# Antibody Fv mutations at the interface with quinol monooxygenase YgiN

The target was quinol monooxygenase YgiN from Bacteroidota, possibly a single domain of it.

Target sequence: MNTPLYVFAKFHCQADKVKEMKALLQEFITETLANEEGCITYTYLQSTEDETLFTSLEIWQNSEVEAAHWEMEHMKRLLAKLPEVADGDAEITKYTRA

Starting Fv, numbered sequentially along each chain: VH: EVQLVESGAEVKKPGSSVKVSCMASGGTDISRTASWVRQAPGQGLEWMGGIILNVDLTNYAQKFQGRVTITADASTSTVYMELSSLRSEDTAVYYCARPPDKYISVYGSLNLRVWGQGTTVTVSS VL: QSALTQPASLSGSPGQSITISCSGSSSDVGRLRSVSWYQQHPGKAPKLIIYDDSKRPSGVSDRLSGSKSGTTASLTISGLQAEDEADYYCSSRTKSKGGVFGGGTKLTVL

Predicted starting complex, target first:
Amino acid sequence: MNTPLYVFAKFHCQADKVKEMKALLQEFITETLANEEGCITYTYLQSTEDETLFTSLEIWQNSEVEAAHWEMEHMKRLLAKLPEVADGDAEITKYTRA
Amino acid sequence: EVQLVESGAEVKKPGSSVKVSCMASGGTDISRTASWVRQAPGQGLEWMGGIILNVDLTNYAQKFQGRVTITADASTSTVYMELSSLRSEDTAVYYCARPPDKYISVYGSLNLRVWGQGTTVTVSS
Amino acid sequence: QSALTQPASLSGSPGQSITISCSGSSSDVGRLRSVSWYQQHPGKAPKLIIYDDSKRPSGVSDRLSGSKSGTTASLTISGLQAEDEADYYCSSRTKSKGGVFGGGTKLTVL
Repeated sequence: MNTPLYVFAKFHCQADKVKEMKALLQEFITETLANEEGCITYTYLQSTEDETLFTSLEIWQNSEVEAAHWEMEHMKRLLAKLPEVADGDAEITKYTRA
Repeated sequence: EVQLVESGAEVKKPGSSVKVSCMASGGTDISRTASWVRQAPGQGLEWMGGIILNVDLTNYAQKFQGRVTITADASTSTVYMELSSLRSEDTAVYYCARPPDKYISVYGSLNLRVWGQGTTVTVSS
Repeated sequence: QSALTQPASLSGSPGQSITISCSGSSSDVGRLRSVSWYQQHPGKAPKLIIYDDSKRPSGVSDRLSGSKSGTTASLTISGLQAEDEADYYCSSRTKSKGGVFGGGTKLTVL
């Protein structure tokens, strides 16, 4: 059960909220890396062509630690802030190494 | 294939509350996000609110704010909608609906691929 | 009282193309975002036919297409068939970050 899971969450922010989104995403990065031992990589990337478009770049030790990520207190707190800055749904895709 | 199964029809008096349940079964290809949508007789669809099950994070349509409570039990993949202070205009079919497993939104995703059968709630004196 | 305006009814003949409009009609909706379309036959739950403005779920005919421009979205059904007779709803977000459905369009195939 040590099959690393690669996860990308793609989403947009509101056009006038790019700075606020970037600040919120930094909180997600800091809290996840500080509190989740099974997290190998956790960061967010911004599109060079559309400043409102973002993706996470996540690597988890296995699917079980990735599932536990969604039950963490920092996730509940930070997800509650997301409606202030996000625009639309996040689309999540998951991969294993080929 | 994933199915959403709602609780049975209810007849309620004005001023009371109703709690409708919706359980997912038959698969794992379902989002951790769910929405409630109602439809009064002869009328259109009306989004009531949504939830992210595992963090109990909710968002409600302004019209229902203060009267609707959406909760979930992630261990049984069941969501609940409770509507209080019922009036005759709350007579409607109440649907639960969920997007595919790759979509997450606290807004109540409007990519609602899987729908329950609907629960008829009748509010009458 | 929907913030999205659809014609209440439309009709067409078999084989024709028909377009159902969906327009933001209040300050609360603003520019349309992530428009979805639903088809509902009598006594049935709604069925998702278009999401993210123009994408079709698997199993939905390519006779159905969605488009969006500014504050107006359109659902086009080409090669109209008897089974297309149904109610159609658009949906989008509000400025208060909740969802909203249009008032619905009853499509009759004559």

All structures and binding effects are computed rather than measured, and may be mistaken.

## Heavy-chain loops facing target Trp70 and Asp89

The first candidate carried heavy Y107W and N111S, and predicted binding was essentially unchanged. In CDR-H3, Tyr107 had rested on target Pro83, Ala86 and Gly88 and hydrogen-bonded to the Ala86 backbone. Tryptophan lost that bond but reached target Leu82, perhaps an even trade. Ser111 gave up only a marginal contact with target Asp89. The starting design remained the current lead.

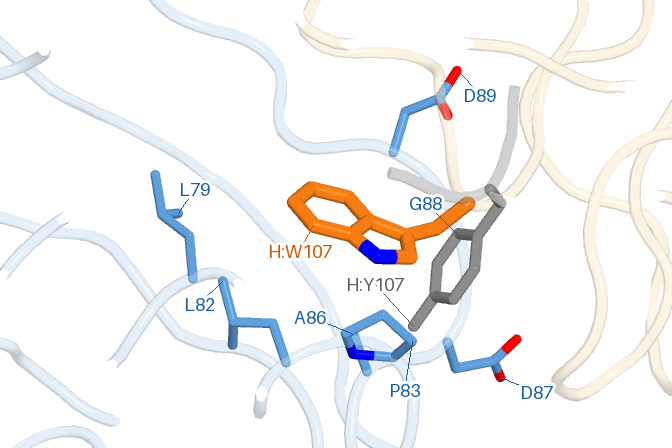
Heavy Y107W near target Leu82, Pro83, Ala86 and Gly88, with the old side chain gray, the new one orange and target residues blue. These views use one predicted model apiece and draw its polar contacts as dashes; some don't hold up in repeat predictions, and the text doesn't count them.

Heavy R32Y, in CDR-H1, was predicted to destabilize the complex. Arg32 had lain against target Trp70, close to the like charge of target Lys94. Removing that repulsion might have been expected to help, but the tyrosine variant could not be placed reliably, leaving the loss unexplained. It was not kept.

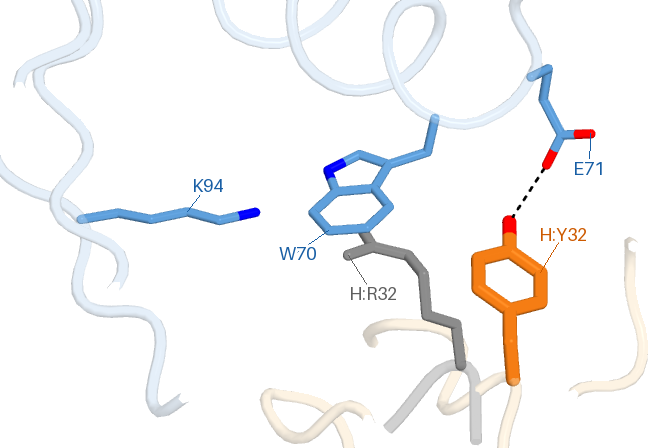
Heavy R32Y with target Trp70, Glu71 and Lys94.

With heavy N54Y, S105T and S109D together, predicted affinity was lower, and the lead stood. Asn54 in CDR-H2 had grazed target Trp70 and Glu71, while both CDR-H3 serines had hydrogen-bonded to target Asp89. No dependable binding geometry emerged. An aspartate beside Asp89 would plausibly be repelled, although either other mutation could have contributed.

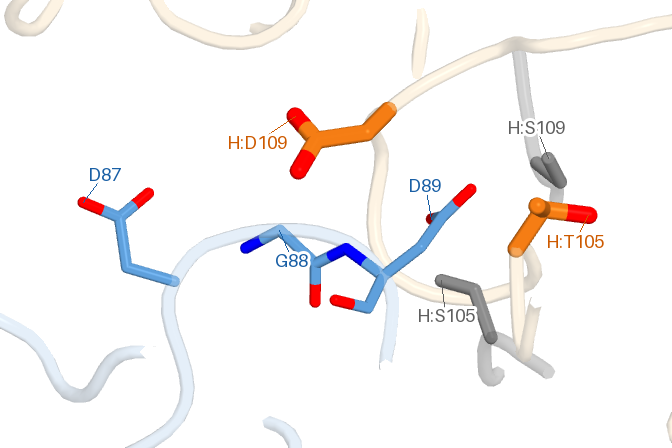
Heavy S109D and S105T near target Asp87, Gly88 and Asp89, with the variant laid onto the earlier design's pose.

Heavy N54G and S109N came next, and the modelled interface improved. Gly54 remained at the fringe of target Trp70 and Glu71, but neighboring heavy Val55 gained a backbone hydrogen bond with Trp70 and packing against target Met75. Glycine's flexibility may have let the loop settle closer, though its effect was not isolated. Asn109 lost the serine's bond to target Asp89, and light Lys97 no longer packed against target Pro83 and Glu84. This candidate became the current lead.

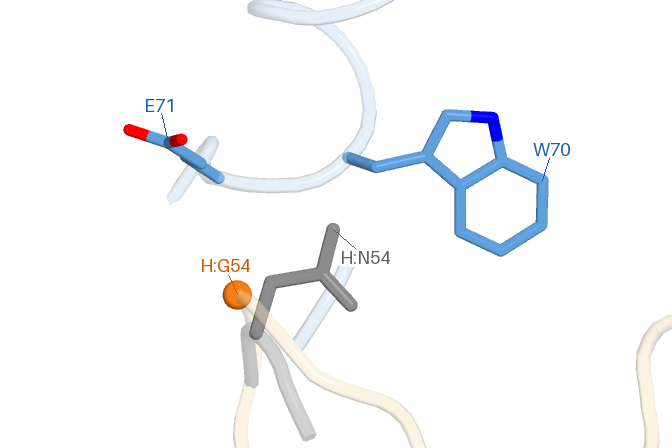
Heavy N54G beside target Trp70 and Glu71.

On this new background, heavy R32Y reduced predicted binding and was set aside. Tyrosine preserved the packing on target Trp70 and hydrogen-bonded to target Lys94, but gave up a salt bridge that Arg32 now made with target Glu66. That loss may have mattered, yet the mutation had also hurt the starting design, which lacked the bridge.

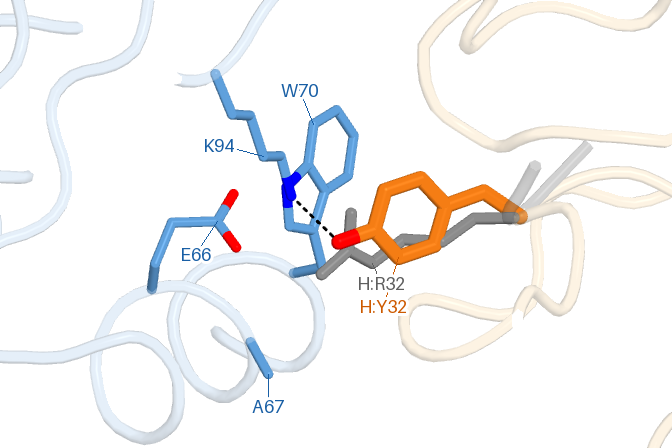
Heavy R32Y among target Glu66, Ala67, Trp70 and Lys94.

When heavy G108R was introduced into CDR-H3, the modelled interface deteriorated. Gly108 had made no persistent target contact, and arginine only brushed target Asp89, without forming a salt bridge. The loop may have given up useful flexibility for little return. Glycine was retained.

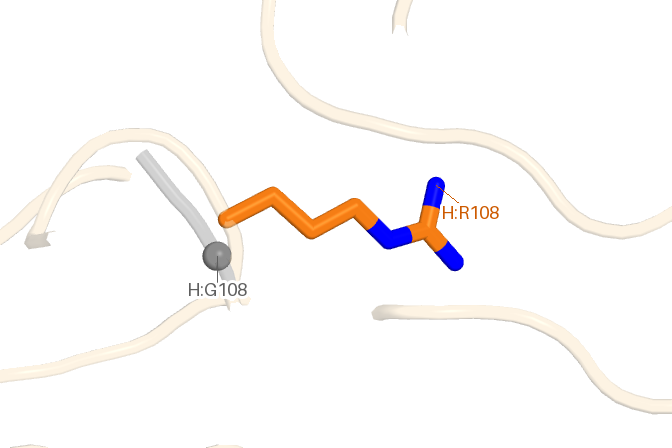
Heavy G108R, with no target residue near enough to be drawn.

## CDR-H2 and the CDR-H3 region near target Pro83

Heavy I52R and G54R were predicted to destabilize the complex severely. Both original CDR-H2 residues had sat at the edge of target Trp70, with Gly54 also near target Glu71. The variant had no credible docked arrangement and was dropped. Long, charged side chains may have been hard to fit beside the indole ring, despite the nearby glutamate.

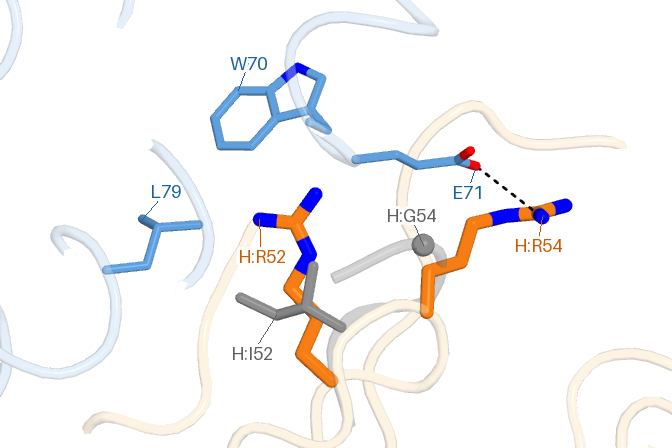
Heavy G54R and I52R near target Trp70, Glu71 and Leu79.

For heavy L53Y and Y103K combined with light R93K, predicted affinity was much lower. Heavy Leu53 had scarcely reached target Trp70, and heavy Tyr103 had packed against target Glu91. Light Arg93, in CDR-L3, had lain on target Gly88 and formed a salt bridge with Asp89. Lysines looked electrostatically reasonable beside these acids, but the binding mode became uncertain and no single cause could be assigned. The lead was unchanged.

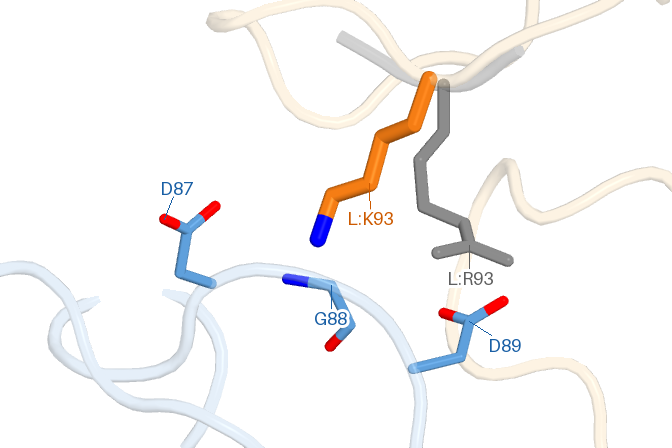
Light R93K near target Asp87, Gly88 and Asp89, with the variant superimposed on the earlier design's pose.

Heavy Y107F alone was predicted to stabilize the complex. In the current lead, Tyr107 packed on target Pro83 but no longer made its original hydrogen bond, so its hydroxyl was probably dispensable. Phenylalanine kept the proline contact. Elsewhere, heavy Leu57 gained packing on target Lys76, heavy Val106 reached target Leu82, and light Arg93 bonded to the Pro83 backbone. These gains apparently outweighed the packing lost between heavy Ser105 and target Asp89 and between light Arg93 and target Gly88. The mutation was carried forward.

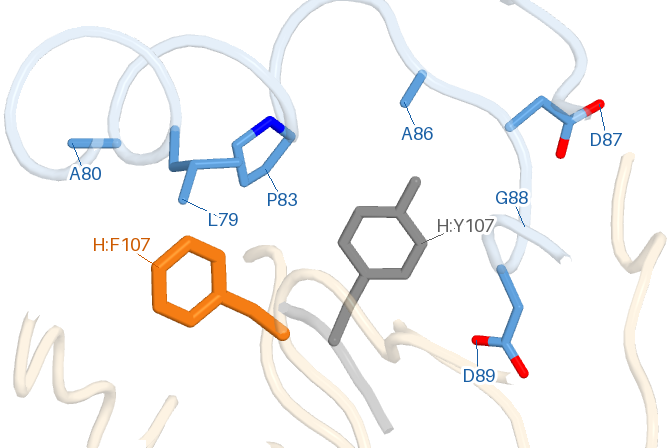
Heavy Y107F with target Leu79, Ala80, Pro83 and Ala86.

## The Trp70 surface and the light-chain edge

Pairing heavy R32Q with G54D sharply reduced predicted binding. Arg32 had packed on target Trp70, and Gly54 had bordered Trp70 and Glu71. The new side chains could not be located with confidence. Aspartate might both constrain the loop and repel target Glu71, but the glutamine's share of the loss was unknown. Neither was adopted.

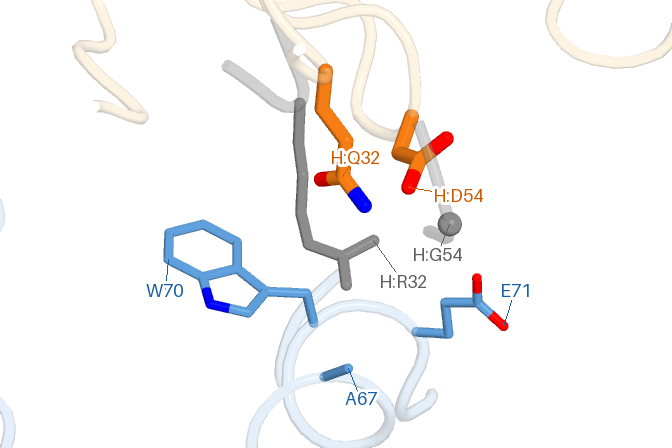
Heavy R32Q and G54D near target Ala67, Trp70 and Glu71.

With heavy G54V and light R33K, the modelled interface deteriorated markedly, and again the lead stood. Light Arg33 in CDR-L1, originally in a salt bridge with target Asp87, had by now only a glancing contact with it and with target His12. The variant gave no trustworthy pose. Tyrosine, arginine, aspartate and valine at heavy position 54 had all accompanied predicted losses, suggesting little room there, although none was tested alone.

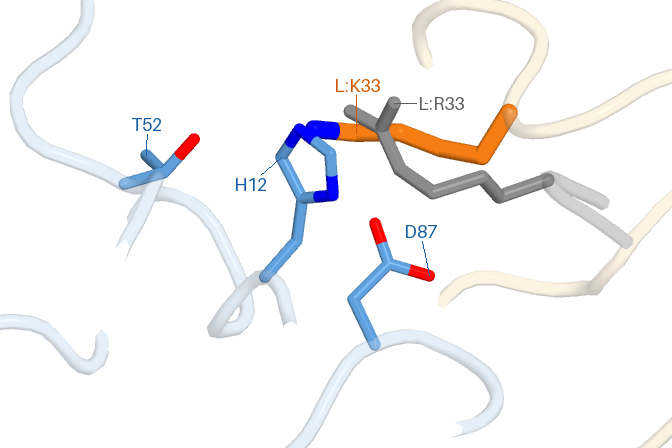
Light R33K near target His12, Thr52 and Asp87.

Heavy I52M and L53Q gave a far lower predicted affinity and were discarded. Methionine kept the packing that Ile52 now made on target Trp70 and extended to target Leu79, while Gln53 stayed as peripheral as leucine had been. Heavy Val55 lost its packing on Trp70. These modest shifts did not explain so large a decline, although the isoleucine and leucine may have helped to shape CDR-H2.

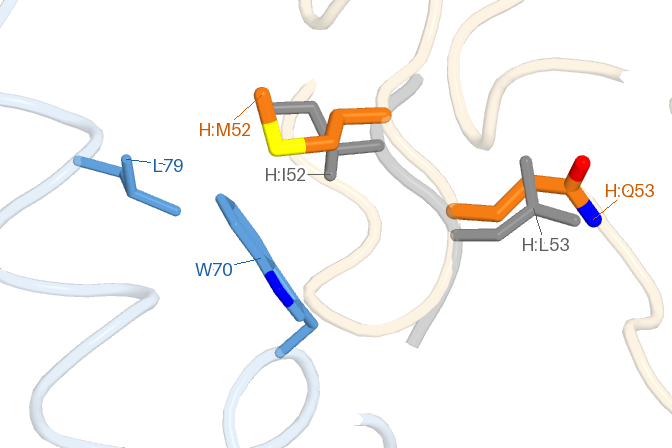
Heavy I52M and L53Q beside target Trp70 and Leu79.

Heavy R32Y, applied to the lead containing Phe107, was predicted to destabilize the complex. Like arginine, tyrosine rested on target Trp70, and it added packing on target Ile92 and a hydrogen bond to target Lys94. However, heavy Leu57 lost target Lys76 and heavy Val106 lost target Leu82. The local gain may have come at the expense of fit elsewhere, and Arg32 stayed.

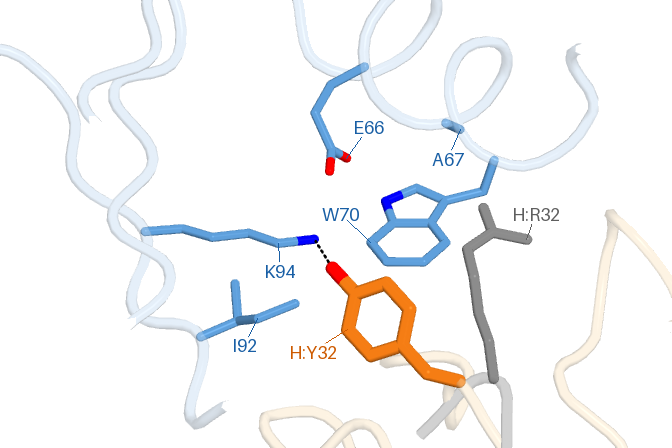
Heavy R32Y with target Trp70, Ile92 and Lys94.

A candidate with heavy Y103R, heavy N111G and light R93K showed reduced predicted binding. Heavy Arg103 kept the tyrosine's packing on target Glu91 and added a salt bridge, but heavy Lys102 lost its own bridge to that residue, so the pairing merely changed hands. Heavy Gly111 shed a faint contact with target Asp89. Light Lys93 lay on target Gly88 without the arginine's hydrogen bonds to the Pro83 and Ala86 backbone, perhaps because an amine cannot span acceptors as a guanidinium can. Heavy Leu57 and Val106 also lost their contacts with target Lys76 and Leu82, respectively. The lead was retained.

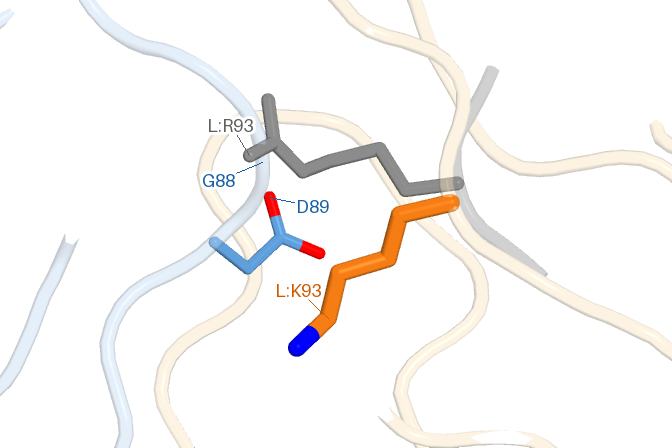
Light R93K near target Gly88 and Asp89, with the old binder laid onto the new pose.

Heavy R32Y and I104F were combined with light R33H, and predicted affinity was higher. Heavy Tyr32 again packed on target Trp70 and bonded to Lys94. In CDR-H3, Phe104 preserved the isoleucine's contact with target Trp70 and its backbone bond to Ala90, while exchanging Ile92 for Leu79. Light His33 packed on target Gln14, replacing the arginine's tenuous contacts. Heavy Ile52 gained target Leu79 and heavy Asn109 bonded to the target Gly88 backbone, whereas packing was lost between heavy Val55 and target Trp70 and between heavy Phe107 and target Pro83. Since R32Y alone had repeatedly been unfavorable, the gain presumably depended on one or both partner mutations. All three were kept.

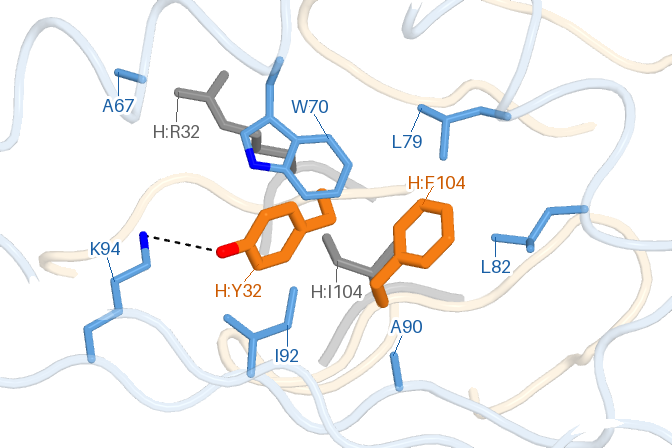
Heavy I104F and R32Y among target Trp70, Leu79, Ala90, Ile92 and Lys94.

## The resulting interface

That candidate was the best overall, with a confidently modelled interface and much higher predicted affinity than the start. It carried heavy R32Y, N54G, I104F, Y107F and S109N, together with light R33H.

Final Fv: VH: EVQLVESGAEVKKPGSSVKVSCMASGGTDISYTASWVRQAPGQGLEWMGGIILGVDLTNYAQKFQGRVTITADASTSTVYMELSSLRSEDTAVYYCARPPDKYFSVFGNLNLRVWGQGTTVTVSS VL: QSALTQPASLSGSPGQSITISCSGSSSDVGRLHSVSWYQQHPGKAPKLIIYDDSKRPSGVSDRLSGSKSGTTASLTISGLQAEDEADYYCSSRTKSKGGVFGGGTKLTVL

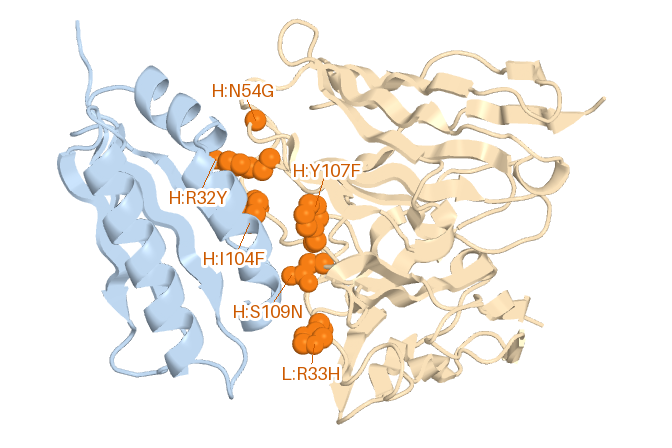
The final complex, with the target pale blue, the binder pale orange and side chains that differ from the start as orange spheres.

The predictions favored nonpolar cover for the target's helical surface around Trp70, Met75, Leu79, Leu82 and Pro83. Heavy Ile52, Val55, Leu57 and Val106 supplied aliphatic packing, and heavy Phe104 spanned Trp70 and Leu79. Phenylalanine at heavy 107 was the only mutation favorable by itself, apparently through neighboring contacts. Tyrosine at heavy 32 was favored only alongside heavy Phe104 and light His33.

The target's loop and strand called for hydrogen-bonding partners. The backbones of heavy Lys102 and Phe104 paired with target Ile92 and Ala90, while heavy Tyr103 covered Glu91. Small, neutral polar residues, heavy Ser105 and Asn111, served target Asp89, and heavy Asn109 and light Ser34 engaged the Gly88 backbone. Light Arg93 bonded to the backbone of target Pro83 and Ala86, and light Arg31 reached target Gln14 and Asp16.

The predictions favored keeping glycine at heavy 54 and 108. Changes to avoid, mostly inferred from combined mutations, included larger side chains at heavy 54, replacement of heavy Ile52 or Leu53, an acid beside target Asp89, and lysine at light 93. Adding positive charge near the target's acidic residues did not improve predicted binding in any candidate.